Biochemist: The target is the DUF2087 domain-containing protein from Alphaproteobacteria, and the binder is an antibody Fv, numbered sequentially along each chain, H: heavy and L: light.
Target sequence: MLGMQDKTIDNALLALRKQIIRAGGKGLNHVEVLLRQRGVDMPRVMPPKRQDAAKRGHMRLLVLEALIDGPKPLTGIAEYVSARRPEIDYSVAYTRCGQCLAKLRNAGRVRREGRMWRNRR
Starting antibody, the first incumbent: VH: EVQLLESGGGLVQPGGSLRLSCAASGFTFNILLMGWVRQAPGKGLEWVSSIWRESGITYYADSVKGRFTISRDNSKNTLYLQMNSLRAEDTAVYYCAKASVYGGYRAFDYWGQGTLVTVSS VL: DIQMTQSPSSLSASVGDRVTITCRASQYISSKLNWYQQKPGKAPKLLIYSASSLQSGVPSRFSGSGSGTDFTLTISSLQPEDFATYYCQQGYGNIWTFGQGTKVEIK

This is the structural model for those sequences.
């Protein structure tokens, strides 16, 4: 009963802590108090990971969507993407949109006229 | 390095309308988005609305949606808030604020001094 | 909407004290949490952005920590000019929200 139950209890508390941090639920303070009282080290919890390739493909779709109503500079495309994906800071959106536009241009899907990008056709 | 100056506040009757302006000067390249934040007398800060500089995408707090319209004129570096169907609970100091391109951190790093709107019979 | 809850609502402390203010988000907001200082009759001033980054021109006695849902603003040695109200604000969503504020009074 002793020893093996302690590891099971500690692992369950750590799993619950991780779940609360990632999902934003209540009770984190109580779980952390229990872990501290039991002398359990509490590791850093990393943010939620990306789900799958379909979510990565949303960047390409958002970039093309941003251009539906007319040409835009990279700054305007990055704003559109950052506004639609609020977890992405503008600086990250700017870099990713630039990379995406270069790939789309190489594939013949967009073109650049000066500072403006546009859908081909 | 950016200066923000609000104007257009005053006394207005319930059901009335008012248009606020915010003139930006100085290093206005560094504006990613602008917003309005209000503070009722003796109360906390309440975000009202934001507009992205290049794309013009807008967001509103539920308390003002349908009654207030945010807009900007980038050629004049001026932000506007058209407030319609005003109510007593709209009485507040209205601050203009901006987030920076270079930081990109979704924080209001510069604020105007505010303009008072009083909605009273 | 993402609700932000500050604790305490107010406090009194002496010059030189360590002051701690907490802010809790109703859901995960990563490190997209900002802290502002507001003195009576003045506009708010950004102190801390992205949970822990010190804004230019802000004294080093101010620090921020936290990630996910729980965040803390610390003033390591309270000064007379730190008499103010402090607000947290989440910038994770497109609808931004402030905490209700914490008034710091000097004894």
Structures and binding changes alike come from a structure prediction model's view of each mutant's interface; nothing here is measured. I need a binder at least as good as the incumbent. Does H:Y102G + H:Y105K, both in CDR-H3, clear that bar?

Structural biologist: No, it is predicted to fall short, so the incumbent stays. Neither tyrosine has a steady contact with the target to lose, and the model can't place the mutant with confidence. The contacts don't explain this result.

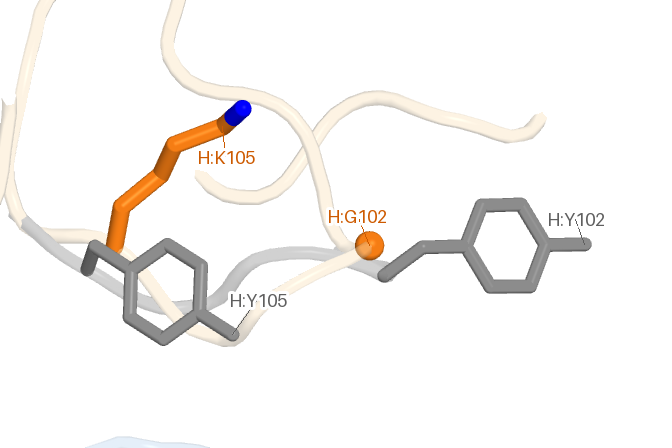
H:Y102G and H:Y105K laid onto the earlier design's pose, old side chains gray and new ones orange, with no target residue (blue in these views) close enough to draw. The close-ups each come from a single predicted structure, whose polar contacts are dashed; the text follows the consensus of the predictions, so the two can differ.

Biochemist: Is H:E54L + H:S55Q, two neighbors in CDR-H2, a stronger binder?

Structural biologist: No, a much weaker one by prediction, and the incumbent holds. H:E54 packs against target T75 and E79, and its backbone hydrogen-bonds to E79. H:S55 bonds to E79 through both backbone and side chain. The mutant has no reliable pose. Leucine's lack of polarity probably hurts at 54, but the pair can't be separated.

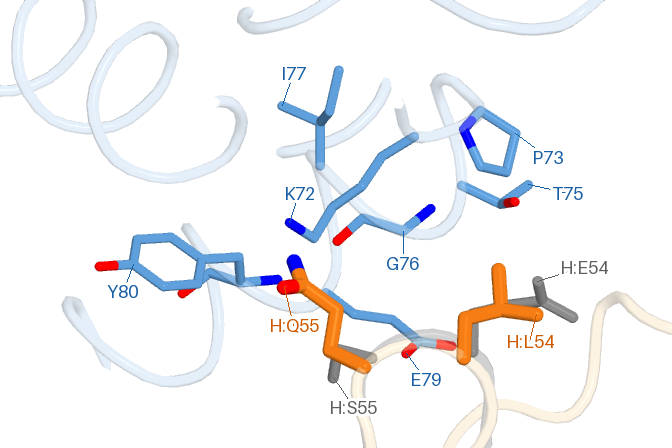
H:E54L and H:S55Q laid onto the earlier design's pose, near target T75, G76, E79 and Y80.

Biochemist: I'm deciding whether to order H:L32F + H:Y59L, in CDR-H1 and CDR-H2. Does it bind better or worse than the incumbent?

Structural biologist: Worse, according to the model, so neither edit is kept. H:L32 packs on target Y90, while H:Y59 only grazes A83. The new arrangement is too uncertain to read contacts from. One possible reason is the loss of an aromatic ring at 59, though L32F could equally be to blame.

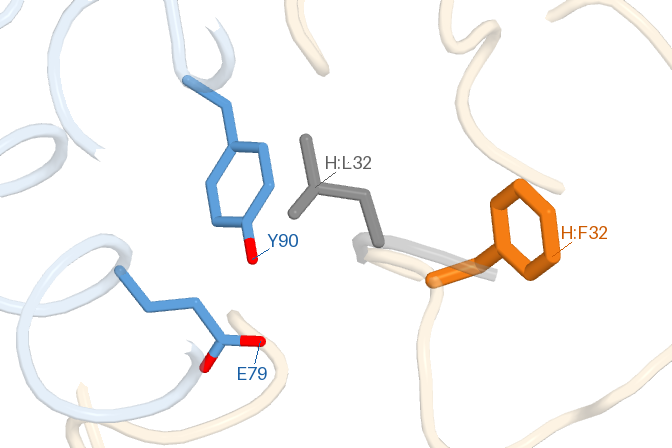
H:L32F laid onto the earlier design's pose, near target E79 and Y90.

Biochemist: Would the antibody bind better or worse after H:E54D + H:A99I, in CDR-H2 and CDR-H3?

Structural biologist: Better, the model predicts, and this mutant becomes the incumbent. H:D54 keeps the backbone bond to target E79, adds a hydrogen bond to T75 and packs on P73 and T75, despite sitting near E79's like charge. H:I99 touches nothing steadily, as H:A99 did. Elsewhere, H:Y102 now packs on Y90 and H:G103's backbone bonds to D89, while L:K32 loses its salt bridge with D89. The shorter acid may simply fit better here, but the pair shares the credit.

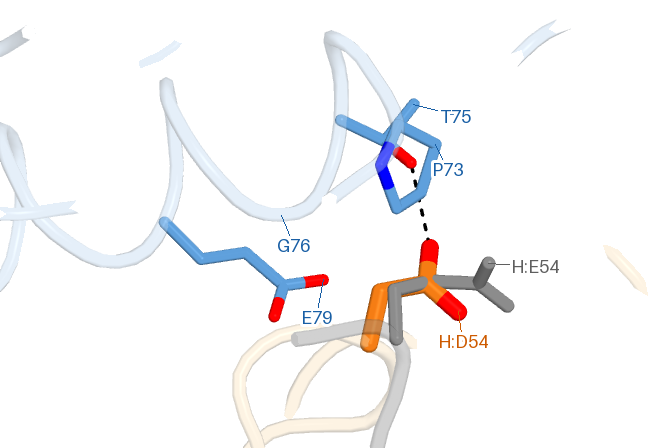
H:E54D with target P73, T75, G76 and E79.

Biochemist: Does H:R106L + L:N94V, in CDR-H3 and CDR-L3, make the association less stable?

Structural biologist: Yes, much less stable by prediction, and the incumbent stands. H:R106 only brushes target S82, but L:N94's side chain hydrogen-bonds to the backbone of A83. The model finds no dependable pose for the mutant. Valine's side chain cannot hydrogen-bond, which likely matters at 94.

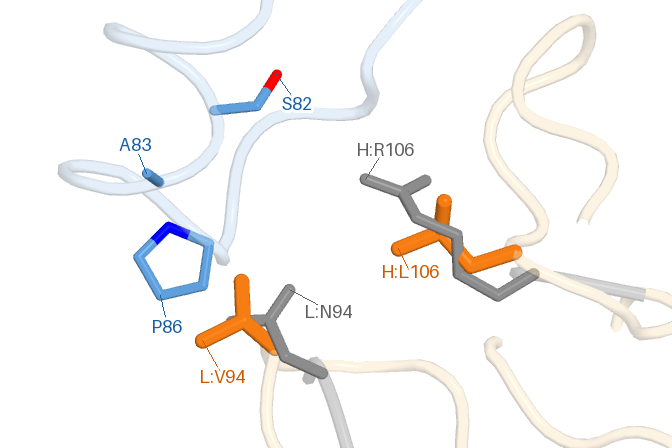
H:R106L and L:N94V with target S82, A83 and P86.

Biochemist: I need a binder at least as good as the incumbent. Does H:S55G + L:Y28N, in CDR-H2 and CDR-L1, clear that bar?

Structural biologist: No, it is expected to fall short, and both edits are dropped. H:G55 keeps the backbone bond to target E79 but loses serine's side-chain bond and its packing on G76 and E79. L:Y28 had a backbone bond to I21 and packed on I21, R22 and P48; L:N28 holds none of these steadily. The salt bridge from L:R24 to E32 goes too. Losing the serine hydroxyl and the tyrosine ring probably both cost something.

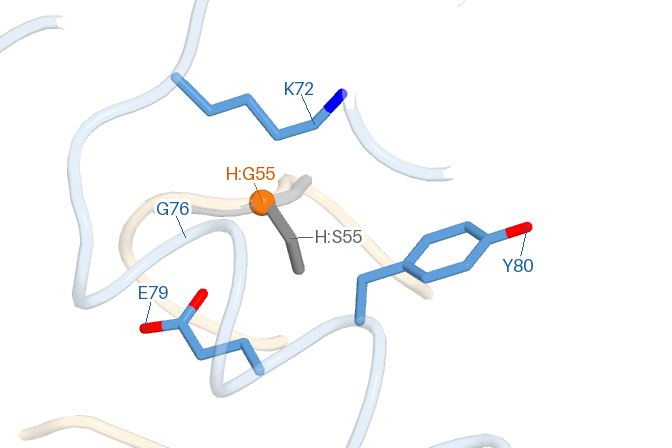
H:S55G with target K72, G76, E79 and Y80.

Biochemist: Is H:L32Y + H:D54V, in CDR-H1 and CDR-H2, a stronger binder?

Structural biologist: No, it is predicted to be far weaker, so the incumbent is unchanged. H:L32 packs on target Y90, and H:D54 bonds to T75 and E79. Neither replacement is placed with confidence. Valine has no charge or polar group to replace the acid, a likely part of the loss.

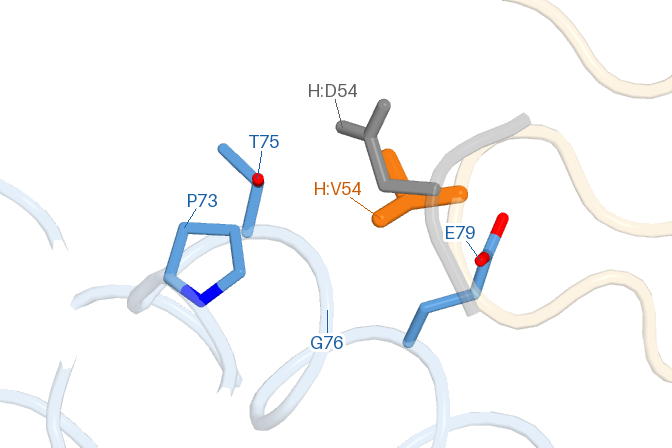
H:D54V with target P73, T75, G76 and E79.

Biochemist: I'm deciding whether to order H:L32F + H:S55D, again in CDR-H1 and CDR-H2. Better or worse than the incumbent?

Structural biologist: Much worse, by the model's estimate, and neither edit carries forward. H:L32 packs on target Y90; H:S55 bonds to E79 and packs on it and G76. No trustworthy pose emerges for the mutant. Aspartate would put another negative charge near E79, a plausible source of repulsion, but L32F is in the mix as well.

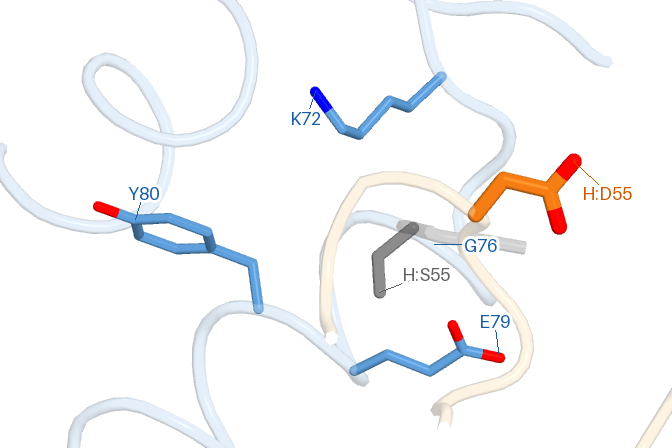
H:S55D laid onto the earlier design's pose, near target K72, G76, E79 and Y80.

Biochemist: Would it bind better or worse after H:Y59M + H:R106Q, in CDR-H2 and CDR-H3?

Structural biologist: Worse, apparently, on the model's reading; the incumbent remains. H:Y59 packs on target A83, and H:M59 has no steady contact. H:R106's light touch on S82 also disappears. H:G104 gains a backbone bond to D89, which evidently doesn't make up the difference. Methionine is flexible and not aromatic, which may suit 59 poorly.

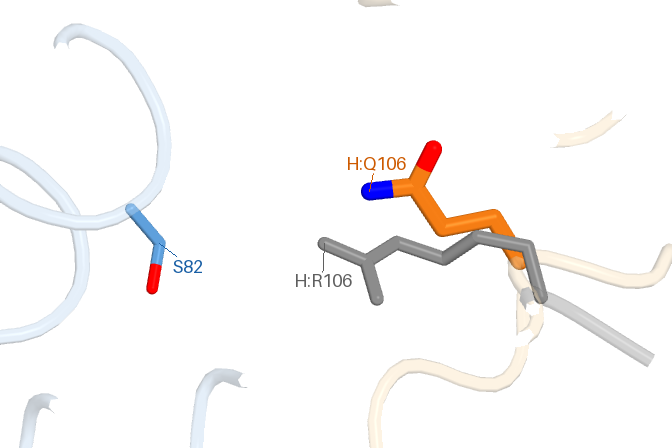
H:R106Q with target S82.

Biochemist: Does H:Y59F + H:Y102W, in the same two loops, make the association less stable?

Structural biologist: No, it is predicted to become more stable, and this mutant is the new incumbent. H:F59 still packs on target A83, so the tyrosine's hydroxyl seems dispensable. H:W102 packs on Y90 as before and adds S91, and H:W52 now packs on Y90. Against that, H:D54 no longer packs on T75, nor H:S55 on G76. The larger ring at 102 may help, but the two edits can't be told apart.

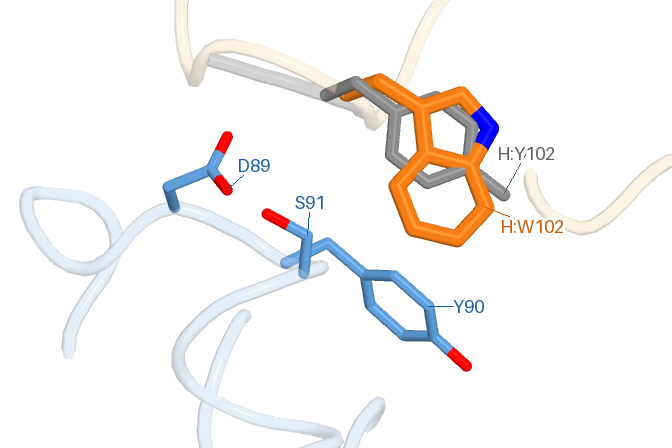
H:Y102W with target D89, Y90 and S91.

Biochemist: I need a binder at least as good as the incumbent. Does H:W102G + H:Y105K, both in CDR-H3, clear that bar?

Structural biologist: Yes, and it is predicted to surpass it, so it takes over as the incumbent. H:G102 only grazes target D89, Y90 and S91, where tryptophan packed on the last two. H:K105 comes near D89, and H:G103's backbone now bonds to S91 as well as D89. Lysine's positive charge near D89 may help. The same two residues came out worse in the starting antibody, so their value appears to depend on the rest of the design.

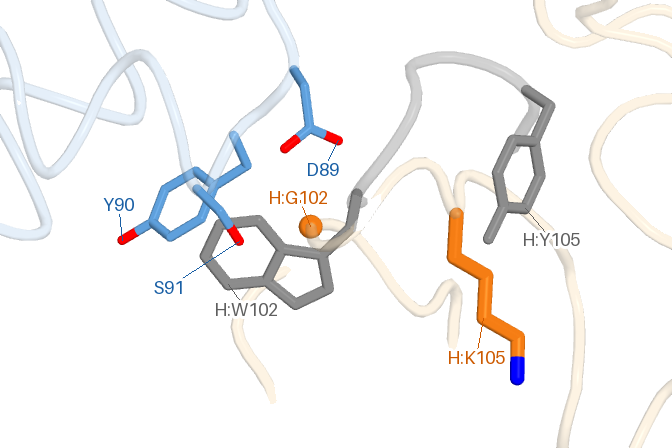
H:W102G and H:Y105K with target D89, Y90 and S91.

Biochemist: Is H:G102Q + L:G93T, in CDR-H3 and CDR-L3, a stronger binder?

Structural biologist: No, a far weaker one by prediction, and both glycines stay. H:G102 lightly touches target D89, Y90 and S91, and L:G93 lightly touches P86. The mutant's pose can't be trusted. Added side chains may crowd these spots, though 102 held a tryptophan earlier, so bulk alone is not a full account there.

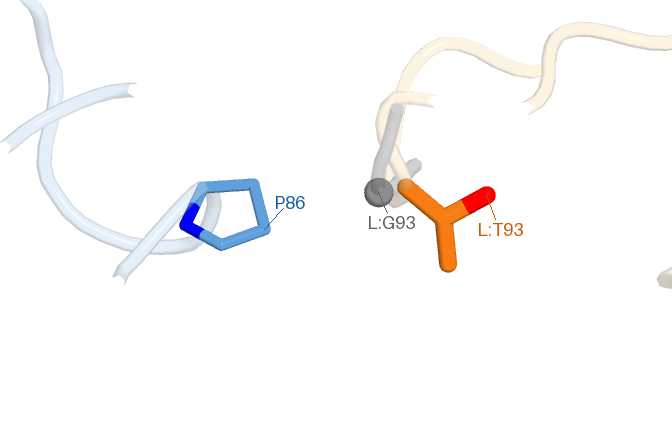
L:G93T laid onto the earlier design's pose, near target P86.

Biochemist: I'm deciding whether to order H:S55Y + L:Y28F, in CDR-H2 and CDR-L1. Better or worse than the incumbent?

Structural biologist: Worse, the model suggests, so the incumbent is kept. H:Y55 packs on target A66, K72, E79 and Y80 and retains the backbone bond to E79, but serine's side-chain bond is gone. L:F28 keeps its backbone bond to I21 and packs on P47 and P48. More packing doesn't bring a better prediction here; the lost polar contact at 55 is one possible reason.

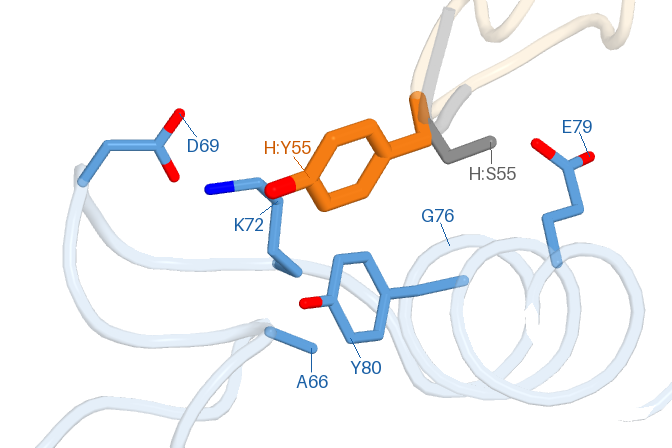
H:S55Y with target A66, D69, K72, G76, E79 and Y80.

Biochemist: Would it bind better or worse after H:R53E + H:G103L, in CDR-H2 and CDR-H3?

Structural biologist: Much worse, the model predicts, and neither edit survives. H:R53 skims target T75 and E79, while H:G103's backbone bonds to D89 and S91. The mutant has no settled pose. Glutamate swaps a positive charge for a negative one near E79, which probably counts against it; leucine's bulk at 103 may add to the problem.

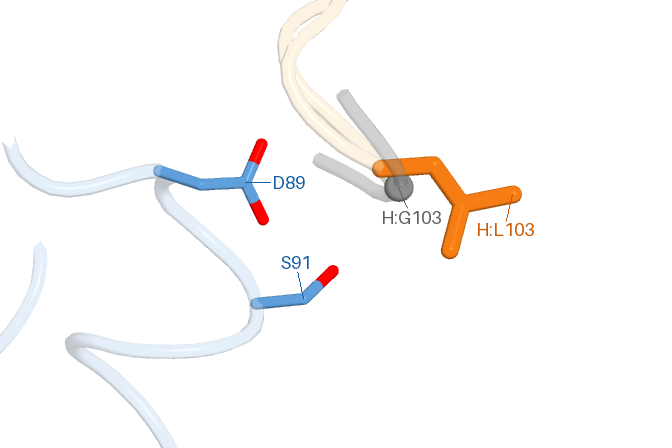
H:G103L laid onto the earlier design's pose, near target D89 and S91.

Biochemist: Does H:R53N + L:N94D, in CDR-H2 and CDR-L3, make the association less stable?

Structural biologist: Yes, far less stable by prediction; the incumbent stays put. H:R53 has only its light touch on target T75 and E79, but L:N94 bonds to the backbone of A83 and packs on P86. Neither new residue is confidently placed. Asparagine at 53 gives up the positive charge near E79, a likely cost, and the acid at L:94 may contribute.

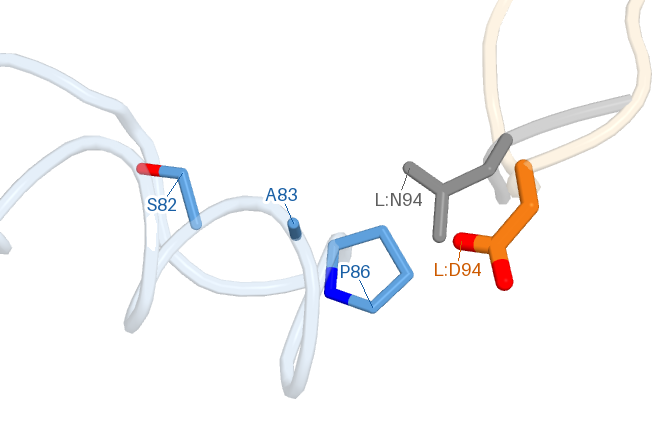
L:N94D laid onto the earlier design's pose, near target S82, A83 and P86.

Biochemist: I need a binder at least as good as the incumbent. Does H:G102N + L:K32Y, in CDR-H3 and CDR-L1, clear that bar?

Structural biologist: No, it is predicted to fall far short, and both edits are discarded. Yet H:N102's side chain bonds to the backbone of target S91, H:V101 gains a backbone bond to Y90, and H:R106 bonds to the backbone of S82. On the other side, H:G103 loses its bond to S91 and L:N94 its packing on P86. L:Y32 grazes E87 as lysine did, but without the positive charge. These contacts only partly explain so large a drop.

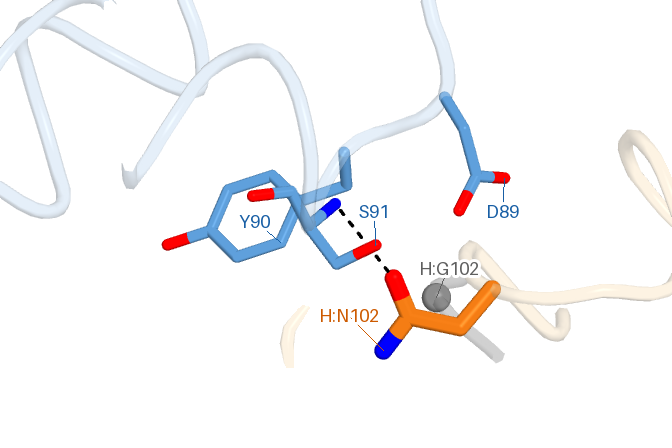
H:G102N with target D89, Y90 and S91.

Biochemist: Is H:W52M + H:R53L, side by side in CDR-H2, a stronger binder?

Structural biologist: No, much weaker by prediction, and the incumbent is retained. H:W52 packs on target E79, S82 and Y90, with H:R53 lightly touching T75 and E79. The model offers no dependable pose for the mutant. Losing the broad aromatic ring and the positive charge together is a reasonable explanation, but not a way to rank them.

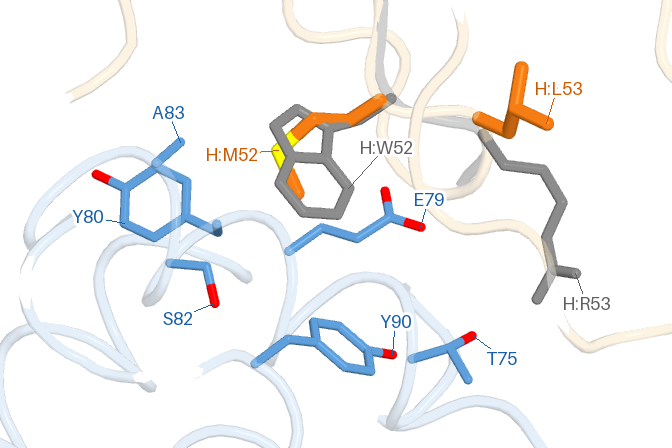
H:W52M and H:R53L laid onto the earlier design's pose, near target T75, E79, Y80, S82, A83 and Y90.

Biochemist: Which design is best overall, then?

Structural biologist: The incumbent carrying H:E54D, H:A99I, H:Y59F, H:Y102G and H:Y105K. It is predicted to bind far better than the starting antibody, though whether it binds at all is unknown.
Final antibody: VH: EVQLLESGGGLVQPGGSLRLSCAASGFTFNILLMGWVRQAPGKGLEWVSSIWRDSGITFYADSVKGRFTISRDNSKNTLYLQMNSLRAEDTAVYYCAKISVGGGKRAFDYWGQGTLVTVSS VL: DIQMTQSPSSLSASVGDRVTITCRASQYISSKLNWYQQKPGKAPKLLIYSASSLQSGVPSRFSGSGSGTDFTLTISSLQPEDFATYYCQQGYGNIWTFGQGTKVEIK

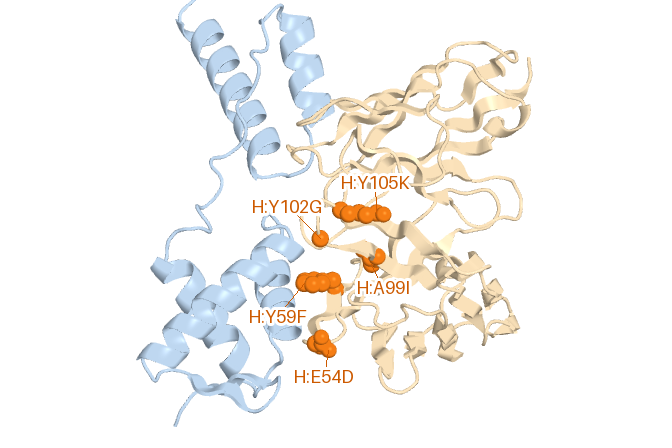
The whole final complex, target pale blue and antibody pale orange, with side chains that differ from the start as orange spheres.

Biochemist: So what does this target want from a binder?

Structural biologist: In CDR-H2, the predictions favor a compact acid at H:54, reaching target T75 and E79, where leucine and valine both sat in losing pairs. They favor serine at H:55: glutamine, glycine, aspartate and tyrosine all came out worse, each with a partner edit. Tryptophan at H:52, packing on E79, S82 and Y90, and arginine at H:53 look worth keeping. At H:59, an aromatic ring against A83 is favored over leucine or methionine.

Around target Y90, leucine at H:32 outlasted phenylalanine and tyrosine, though never in a test of its own. In CDR-H3, glycine at H:103 offers backbone bonds to D89 and S91. Position 102 depends on context: tryptophan and then glycine each appeared in a winning pair, the latter with lysine at 105 near D89. Arginine at H:106 also looks better kept than changed to leucine or glutamine.

On the light chain, the predictions favor asparagine at L:94, bonding to the backbone of A83, and tyrosine at L:28, beside I21 and P47. Glycine at L:93 and lysine at L:32 were each challenged once, always alongside another edit, so keeping them is a cautious choice.

What to avoid, on these predictions, is greasy side chains in place of the polar ones facing T75, E79 and A83, extra negative charge at H:53 or H:55 near E79, and bulk added only to gain contacts. Since every mutant paired two edits, single changes would be the way to settle which residue matters most.